# Substitutions in a Helical Minibinder against a Bacterial Pentapeptide Repeat-Containing Protein

## Target surface and starting design

The surface covered by the binder was a mostly polar patch with a marked acidic character. D21, D65 and D85 of the target supplied negative charge, M23, F41 and Y43 supplied greasy and aromatic surface, and N60, K62, T63, G83 and Q102 lay around them. The target was a pentapeptide repeat-containing protein from Bacteria, and the sequence used may be one domain of it.

Target sequence: MDIVLQRYLAGERNFVDEEFDDMTNDLQGANLAGSDFSRTFIYANFRGANLQGVKFVHANVKTCDFTDANLRDADFSGAALDGADFVNADLTGAVFTGATVQGQCYSQGEVPGHWPGGDASS

The binder was a 94-residue minibinder. Helix 1, helix 4 and the C-terminal loop made its contacts.

Starting binder sequence: SEKEIIKKYYQVKDILAKKLREFVDPLPEGNLEGQKKTFSEIVKILEENKYLFEKDEEEKEIVDFILKLKGKDLNVEELKEAMKALKYMLTKPN

Modelled complex:
Amino acid sequence: MDIVLQRYLAGERNFVDEEFDDMTNDLQGANLAGSDFSRTFIYANFRGANLQGVKFVHANVKTCDFTDANLRDADFSGAALDGADFVNADLTGAVFTGATVQGQCYSQGEVPGHWPGGDASS
Amino acid sequence: SEKEIIKKYYQVKDILAKKLREFVDPLPEGNLEGQKKTFSEIVKILEENKYLFEKDEEEKEIVDFILKLKGKDLNVEELKEAMKALKYMLTKPN
């Protein structure tokens, strides 16, 4: 069992400023709702995870896999997103203000799946 | 143009990120032959796109290290070492 999930099951929600960059972090399908990963460096498989209300503020989540994840109301403000995958993720209410991909910043209201300059609101 | 090269650079990094995830994906866990196949694909991508990684010294060193392994019959520790280097290249701070 991944150490992040063990700590969550023990009641922990605050992972701020930590590093979880082990190549083998497998959190597929994990319930981590409400956790705070602000300013972390994390490399993880989050496929199908419940990440509702999670904070990734100023986190490095480069190359993380969020495919099919529940990211409702997640906060990615200022996060580094290069190589991260959001295919089929639920981004309802998620915030990406100041998050970066390919050296470009997301503006308020923009979400992954639309390139900067695309119509993210439609 | 420089804009097209930068776009290609990030496209290749995105493809490599997907290959890195395939390598570390636990299913099938411990599948050395599958991991060798994914590594061979990474080597091919890096070889065809080497010119994109020559301006940043760390990236150049990592790519050169990985390409020296082309065609070698690597054990699991050697494959993991190469993939850790690739992970660092893809996740290092800007």

In the starting design, binder R21 formed a salt bridge with target D85, packed against D65 and hydrogen-bonded to the backbone of T63 and G83. Binder K87 on helix 4 lay over M23 and Y43, while T91 packed on F41, K62 and T63. Every structure and every effect on binding described here is a plausible estimate from a structure prediction model; nothing was measured.

## Y9L/P28K

The first candidate carried two substitutions in helix 1 of the starting design. Neither Y9 nor P28 had a steady contact with the target. Predicted binding was stronger, and the candidate became the current lead. L9 still made no steady contact, but K28 packed on target T24 and formed a salt bridge with D26. V24 of the binder lost its packing on M23 and Y43. The likely benefit was a positive charge placed beside an acidic residue, although the pair was not separated.

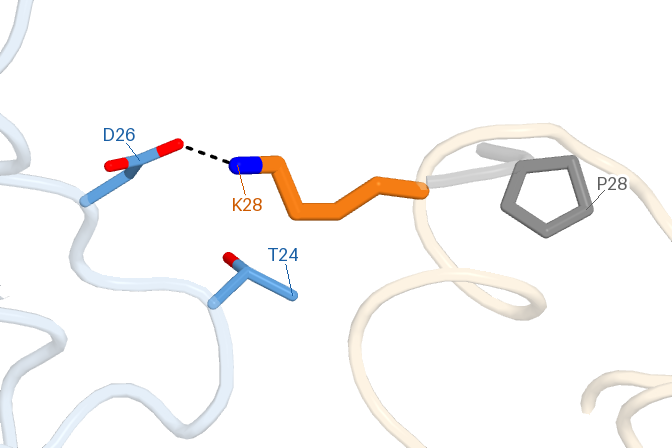
Close-up of P28K with the old binder laid onto the new pose, showing the old side chain in gray, the new one in orange, and target residues T24 and D26 in blue. Throughout, dashed lines are the polar contacts of just the one model drawn; some don't hold up in repeat predictions, and the text doesn't count them.

## K87F/K92R

The next candidate changed helix 4 and the loop after it. K87 hydrogen-bonded to the backbone of target D21 and packed on M23 and Y43; K92 held K62 through its own backbone. By the score, this candidate was superior to the current lead and replaced it. F87 packed on D21, M23 and Y43, and R92 kept the backbone hydrogen bond. Binder D14 gained a hydrogen bond to the backbone of G83, while L20 lost Y43. A plausible reason is that a nonpolar aromatic ring suited M23 and Y43 better than a charged chain did.

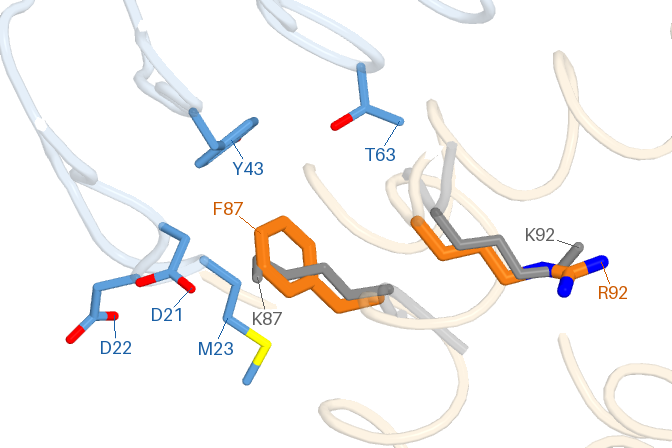
Close-up of K87F and K92R near target residues D21, D22, M23, Y43 and T63.

## I6E/Y51H/K68S

Three substitutions followed, in helices 1, 2 and 3. I6, Y51 and K68 all lacked steady target contacts. The combination was computed to be favorable and became the current lead. E6 hydrogen-bonded to target Q102 and packed on W115, whereas H51 and S68 still touched nothing steadily. Nearby, K7 packed on W115, L9 on Q102 and Y10 on V101, though Y10 gave up Q102 and D14 lost its bond to G83. The new polar contact at position 6 probably helped, but the effects of the three changes cannot be divided.

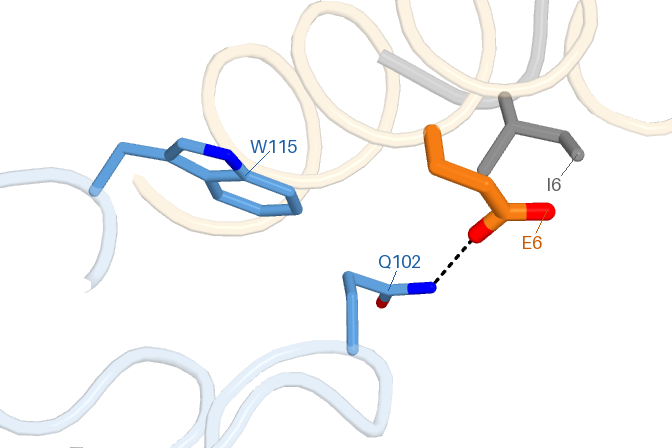
Close-up of I6E near target residues Q102 and W115.

## L27T/L90E/T91V

This candidate altered L27, which made only slight contact with target M23 and T24; L90, which packed on T63; and T91, which packed on F41, K62 and T63 and held N60 through its backbone. Predicted binding was far weaker, so the current lead was retained. T27 had no steady contact. E90 still packed on T63, and V91 kept everything except F41. The salt bridge between binder K28 and target D26 also disappeared. Putting a charge where a greasy side chain had packed may have contributed, but three changes were made together.

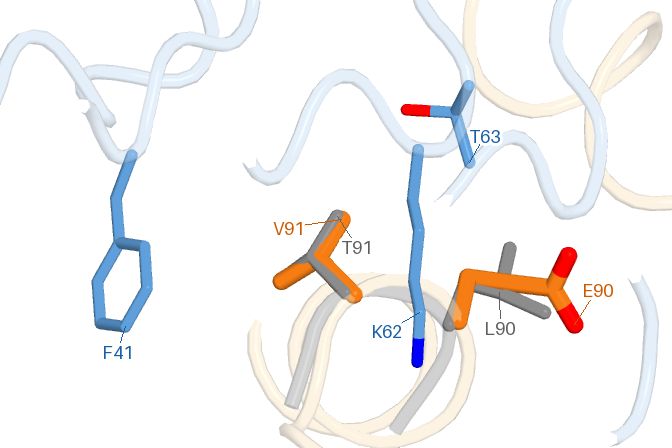
Close-up of T91V and L90E near target residues F41, K62 and T63.

## L9F/R21I

Both substitutions fell in helix 1. L9 packed on target Q102. R21 made salt bridges with D65 and D85, packed on D65 and hydrogen-bonded to the backbone of T63 and G83. The candidate was computed to be strongly unfavorable and was not carried forward. The model did not settle on a reliable placement, so no contacts can be assigned to F9 or I21. Isoleucine cannot supply the positive charge that arginine had offered the two aspartates, a likely part of the loss.

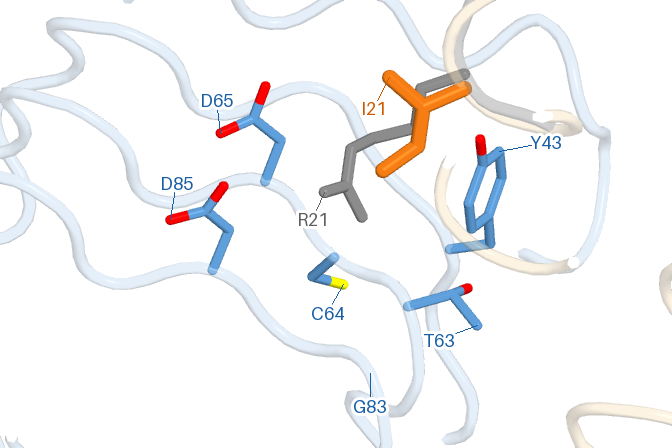
Close-up of R21I near target residues Y43, T63, C64, D65, G83 and D85.

## A17E/L20F/F23L

Three helix 1 positions changed here. A17 packed on target T63 and G83, L20 had no steady contact, and F23 packed on M23. By the score, the result was far inferior, and the current lead stayed in place. E17 kept T63 and G83 and added a hydrogen bond to the backbone of G83, but its negative charge sat close to that of D82. F20 reached M23 while L23 lost it, and the whole binder shifted, with K7 losing W115. Charge repulsion at position 17 is one plausible cause among three entangled changes.

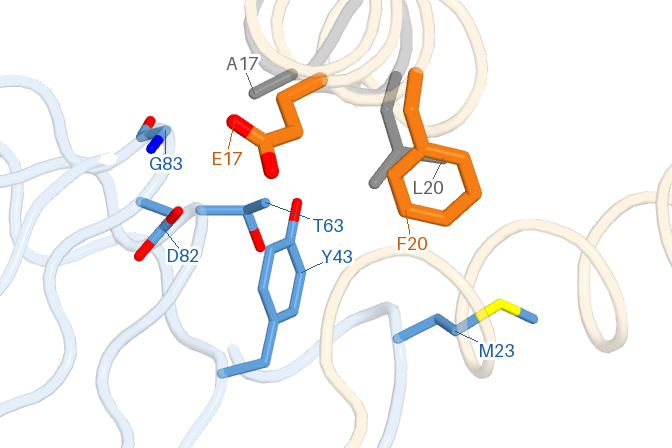
Close-up of A17E and L20F near target residues M23, Y43, T63, D82 and G83.

## K7I/K28L

This candidate removed two lysines from helix 1. K7 packed on target W115; K28 packed on T24, hydrogen-bonded to its backbone and formed a salt bridge with D26. Predicted binding was essentially unchanged, and the current lead was kept. I7 still packed on W115 and L28 on T24, but the salt bridge was gone. Binder K3 gained a hydrogen bond to the backbone of G117, while K13 lost its own to Q102. Retained packing and new contacts may have offset the lost charge pairing, so neither lysine's charge appeared essential in this pairing.

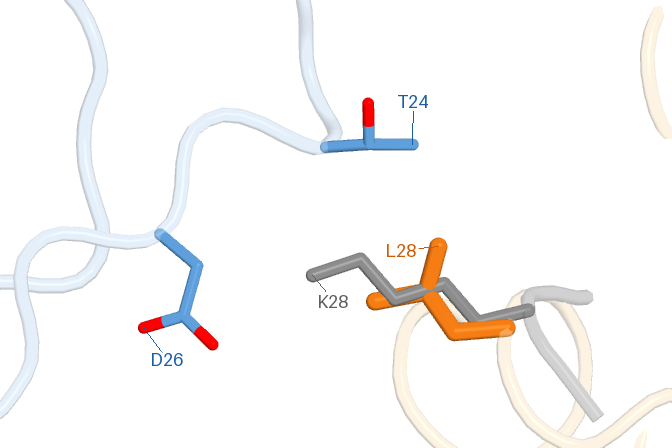
Close-up of K28L near target residues T24 and D26.

## L9Y/D14L

L9 packed on target Q102, and D14 made only slight contact with G83 and A84. With both replaced, predicted binding was weaker, and the current lead remained. Y9 still packed on Q102, and L14 packed more firmly on G83. Elsewhere, K7 lost W115 and K13 lost its hydrogen bond to Q102. The direct contacts at the two changed positions do not explain the decline; the bulkier, more polar tyrosine may have disturbed its neighbors.

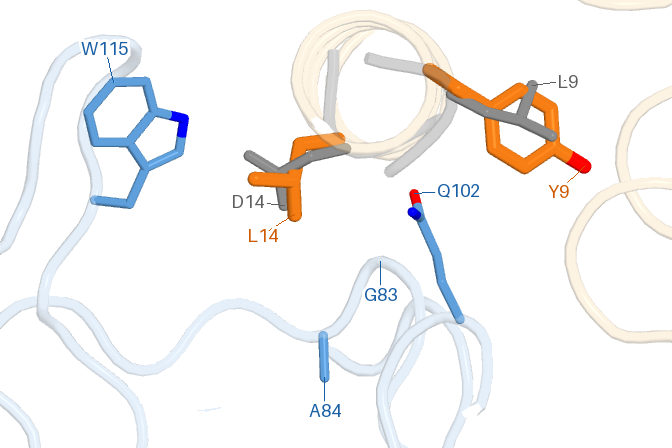
Close-up of D14L and L9Y near target residues G83, A84, Q102 and W115.

## E6K/V24I/N94A

E6 hydrogen-bonded to target Q102 and packed on W115, V24 packed on T24, and N94 in the C-terminal loop hydrogen-bonded to K62. The triple substitution was inferior by the score and was set aside. K6 made no steady contact, and A94 was left with only a slight touch on K62. I24 kept T24 and added M23. Loss of the polar contacts at positions 6 and 94 is a reasonable explanation, with the larger side chain at 24 apparently unable to compensate.

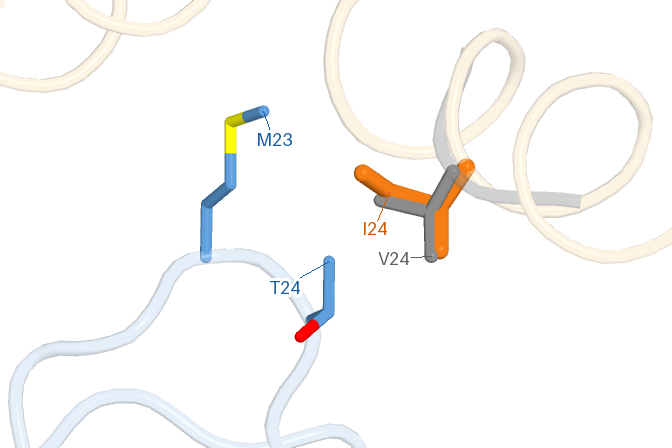
Close-up of V24I near target residues M23 and T24.

## K7E/L9T/R21Q

Here K7 packed on target W115, L9 packed on Q102, and R21 held D65 and D85 by salt bridges as well as the backbone of T63 and G83. The candidate was computed to be far less favorable than the current lead, which was retained. E7 and T9 had no steady contact. Q21 packed on D65 and hydrogen-bonded to the backbone of T63 and C64, but both salt bridges were gone. Glutamine is polar yet uncharged, so lost charge pairing probably mattered, alongside the losses at 7 and 9.

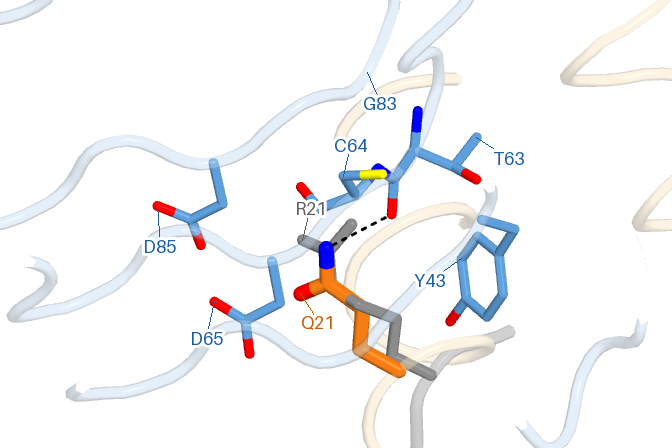
Close-up of R21Q near target residues Y43, T63, C64, D65, G83 and D85.

## L90A/N94R

L90 packed on target T63, and N94 hydrogen-bonded to K62. Predicted binding was weaker with this pair, and the current lead stood. A90 made only slight contact with K62 and T63, and R94 made no steady contact. The salt bridge between binder R21 and target D65 was also lost. Alanine's small side chain probably left too little packing at 90, while arginine at 94 carried the same charge as K62.

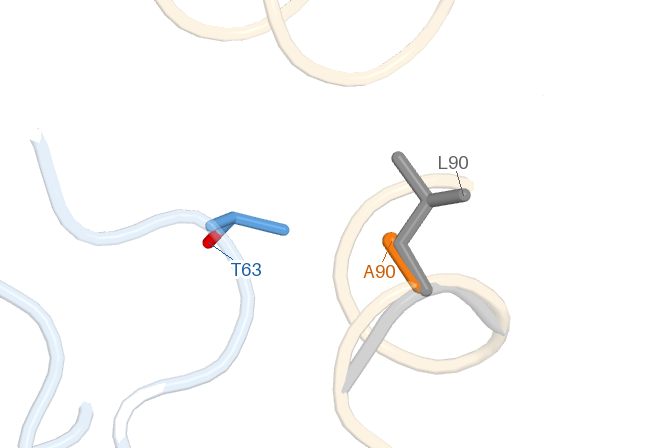
Close-up of L90A near target residue T63.

## L9Q/F87Y

L9 packed on target Q102, and F87 packed on D21, M23 and Y43. Together the substitutions gave far weaker predicted binding, and the current lead was unchanged. Q9 only grazed Q102. Y87 kept all three of its partners and even gained a hydrogen bond to the backbone of D21. The contacts at 87 therefore do not account for the drop; the added polarity at both positions may have been costly.

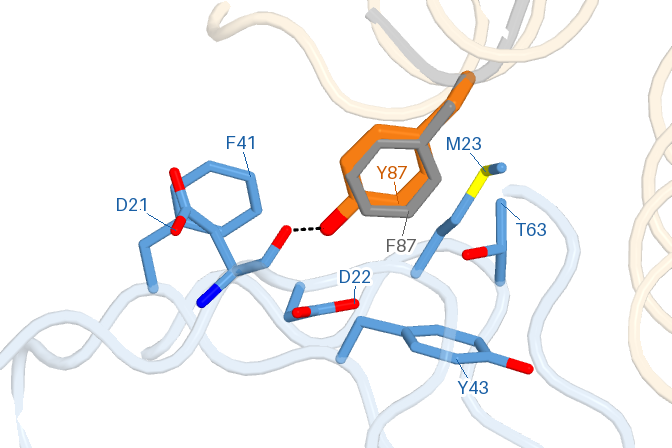
Close-up of F87Y near target residues D21, D22, M23, F41, Y43 and T63.

## Y10V/R92D/N94W

Y10 packed on target V101, H114 and W115. R92 held K62 through its backbone, and N94 hydrogen-bonded to K62. This candidate was far inferior by the score, and the current lead was kept. V10 packed only on Q102, D92 preserved the backbone hydrogen bond, and W94 had no steady contact. K7 and L9 also lost their packing. Valine is much smaller than tyrosine, which fits the lost coverage around W115, though the other two changes may have contributed.

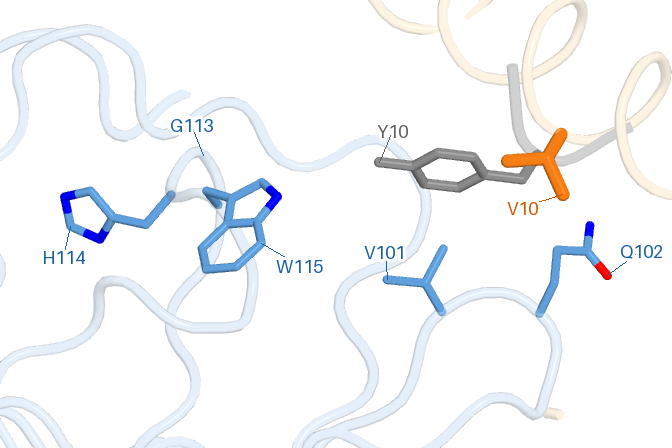
Close-up of Y10V near target residues V101, Q102, G113, H114 and W115.

## L9F/L90Y

L9 packed on target Q102 and L90 on T63. Replacing both with aromatic residues was computed to be strongly unfavorable, and the current lead held. F9 had no steady contact, whereas Y90 still packed on T63. Binder L27 gained T24, but K7 lost W115 and A17 lost T63. The larger rings probably fitted less well than leucine at one or both positions.

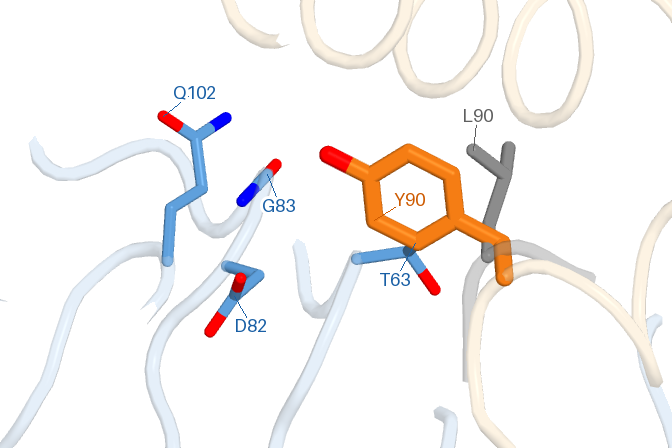
Close-up of L90Y near target residues T63, D82, G83 and Q102.

## R21L/F87M

R21 made its salt bridges with target D65 and D85 and its backbone contacts at T63 and G83; F87 packed on D21, M23 and Y43. Predicted binding fell sharply, and the current lead was retained. L21 kept only packing on D65, while M87 still packed on the same three residues as phenylalanine. Loss of the positive charge at 21 is the clearest candidate cause, but the change at 87 accompanied it.

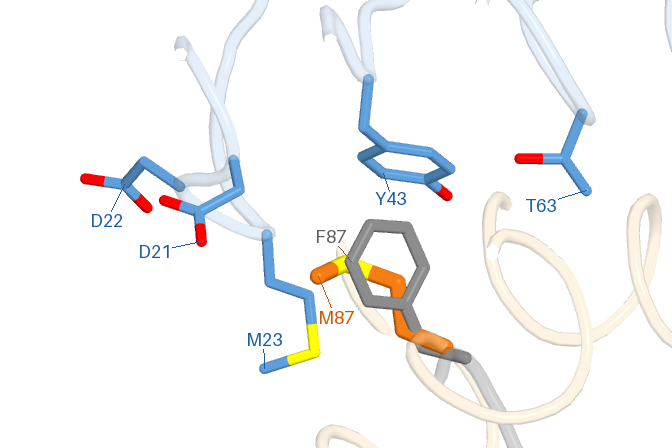
Close-up of F87M near target residues D21, D22, M23, Y43 and T63.

## K3D/Y10H

K3 made slight contact with target W115, and Y10 packed on V101, H114 and W115. The pair was inferior by the score, so the current lead continued. D3 had no steady contact, and H10 packed on Q102 instead of its former three partners. K7 and L9 lost their packing as well. Histidine is smaller and more polar than tyrosine, a likely reason that it did not preserve this cluster.

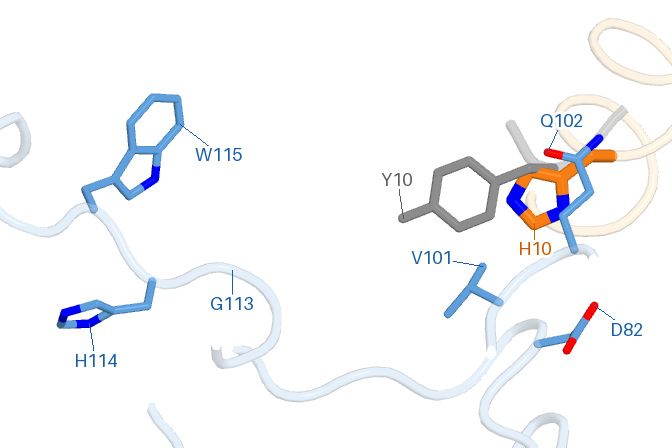
Close-up of Y10H near target residues D82, V101, Q102, G113, H114 and W115.

## D14A/L90V

D14 made slight contact with target G83 and A84, and L90 packed on T63. With both shortened, the candidate was computed to be far less favorable, and the current lead was not replaced. A14 touched G83 only lightly, and V90 still packed on T63. Y10 gained contacts with D82 and Q102, but K7 lost W115 and L9 lost Q102. The local contacts explain little of so large a drop; reduced side-chain size is a tentative reason.

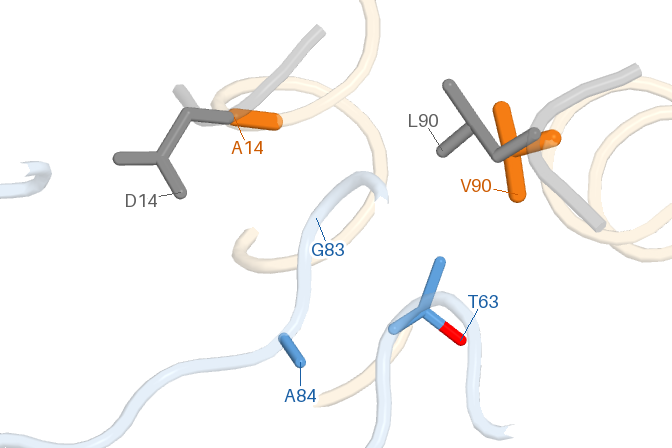
Close-up of L90V and D14A near target residues T63, G83 and A84.

## F87M/P93E

F87 packed on target D21, M23 and Y43, and P93 made slight contact with N60 and K62. Predicted binding was far weaker, and the current lead survived. M87 packed on the same three residues, but E93 had no steady contact. N94 lost its hydrogen bond to K62, and L9 lost Q102. Methionine lacks an aromatic ring, which may have mattered at 87, although the contact pattern there did not change and position 93 also differed.

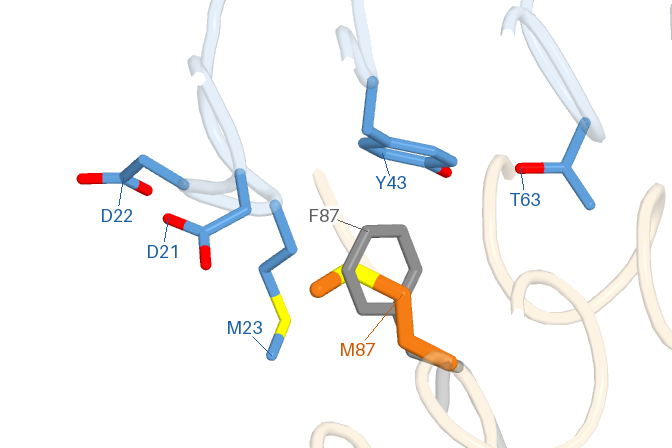
Close-up of F87M near target residues D21, D22, M23, Y43 and T63.

## Final design

The overall best was the candidate formed by I6E/Y51H/K68S on top of the two earlier improvements. By the score it was far superior to the starting design.

Final binder sequence: SEKEIEKKLYQVKDILAKKLREFVDPLKEGNLEGQKKTFSEIVKILEENKHLFEKDEEEKEIVDFILSLKGKDLNVEELKEAMKALFYMLTRPN

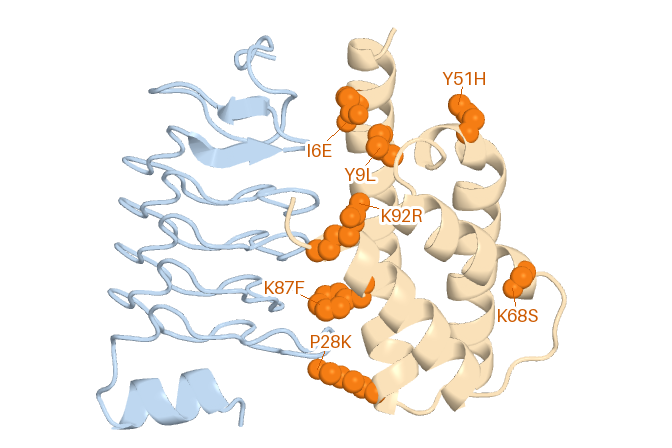
The whole final complex, with the target in pale blue, the binder in pale orange, and side chains that differ from the starting design as orange spheres.

## What this target wants from a binder

The predictions favor a positively charged arginine at binder position 21, facing target D65 and D85. Isoleucine, glutamine and leucine there all accompanied large predicted losses, always with other substitutions present. At position 87, they favor phenylalanine against D21, M23 and Y43. Tyrosine and methionine kept that packing yet appeared only in much weaker candidates, so matching contacts alone were not a reliable guide.

Near Q102 and W115, the favored set is glutamate at 6, leucine at 9 and tyrosine at 10. Polar or aromatic replacements at 9, and smaller ones at 10, came with predicted losses. Leucine is also favored at 90, where glutamate, alanine, tyrosine and valine all did worse in combination. Positions 7 and 28 looked more forgiving: a greasy residue at both left the prediction about level, so the salt bridge from K28 to D26 seems useful but replaceable.

The main things to avoid are losing the positive charge at 21 and, more tentatively, adding negative charge at 17, close to D82. Small A17 suits T63 and G83, and N94 is worth keeping for its hydrogen bond to K62. Because every candidate combined substitutions, these preferences remain inferences that single changes would test more cleanly.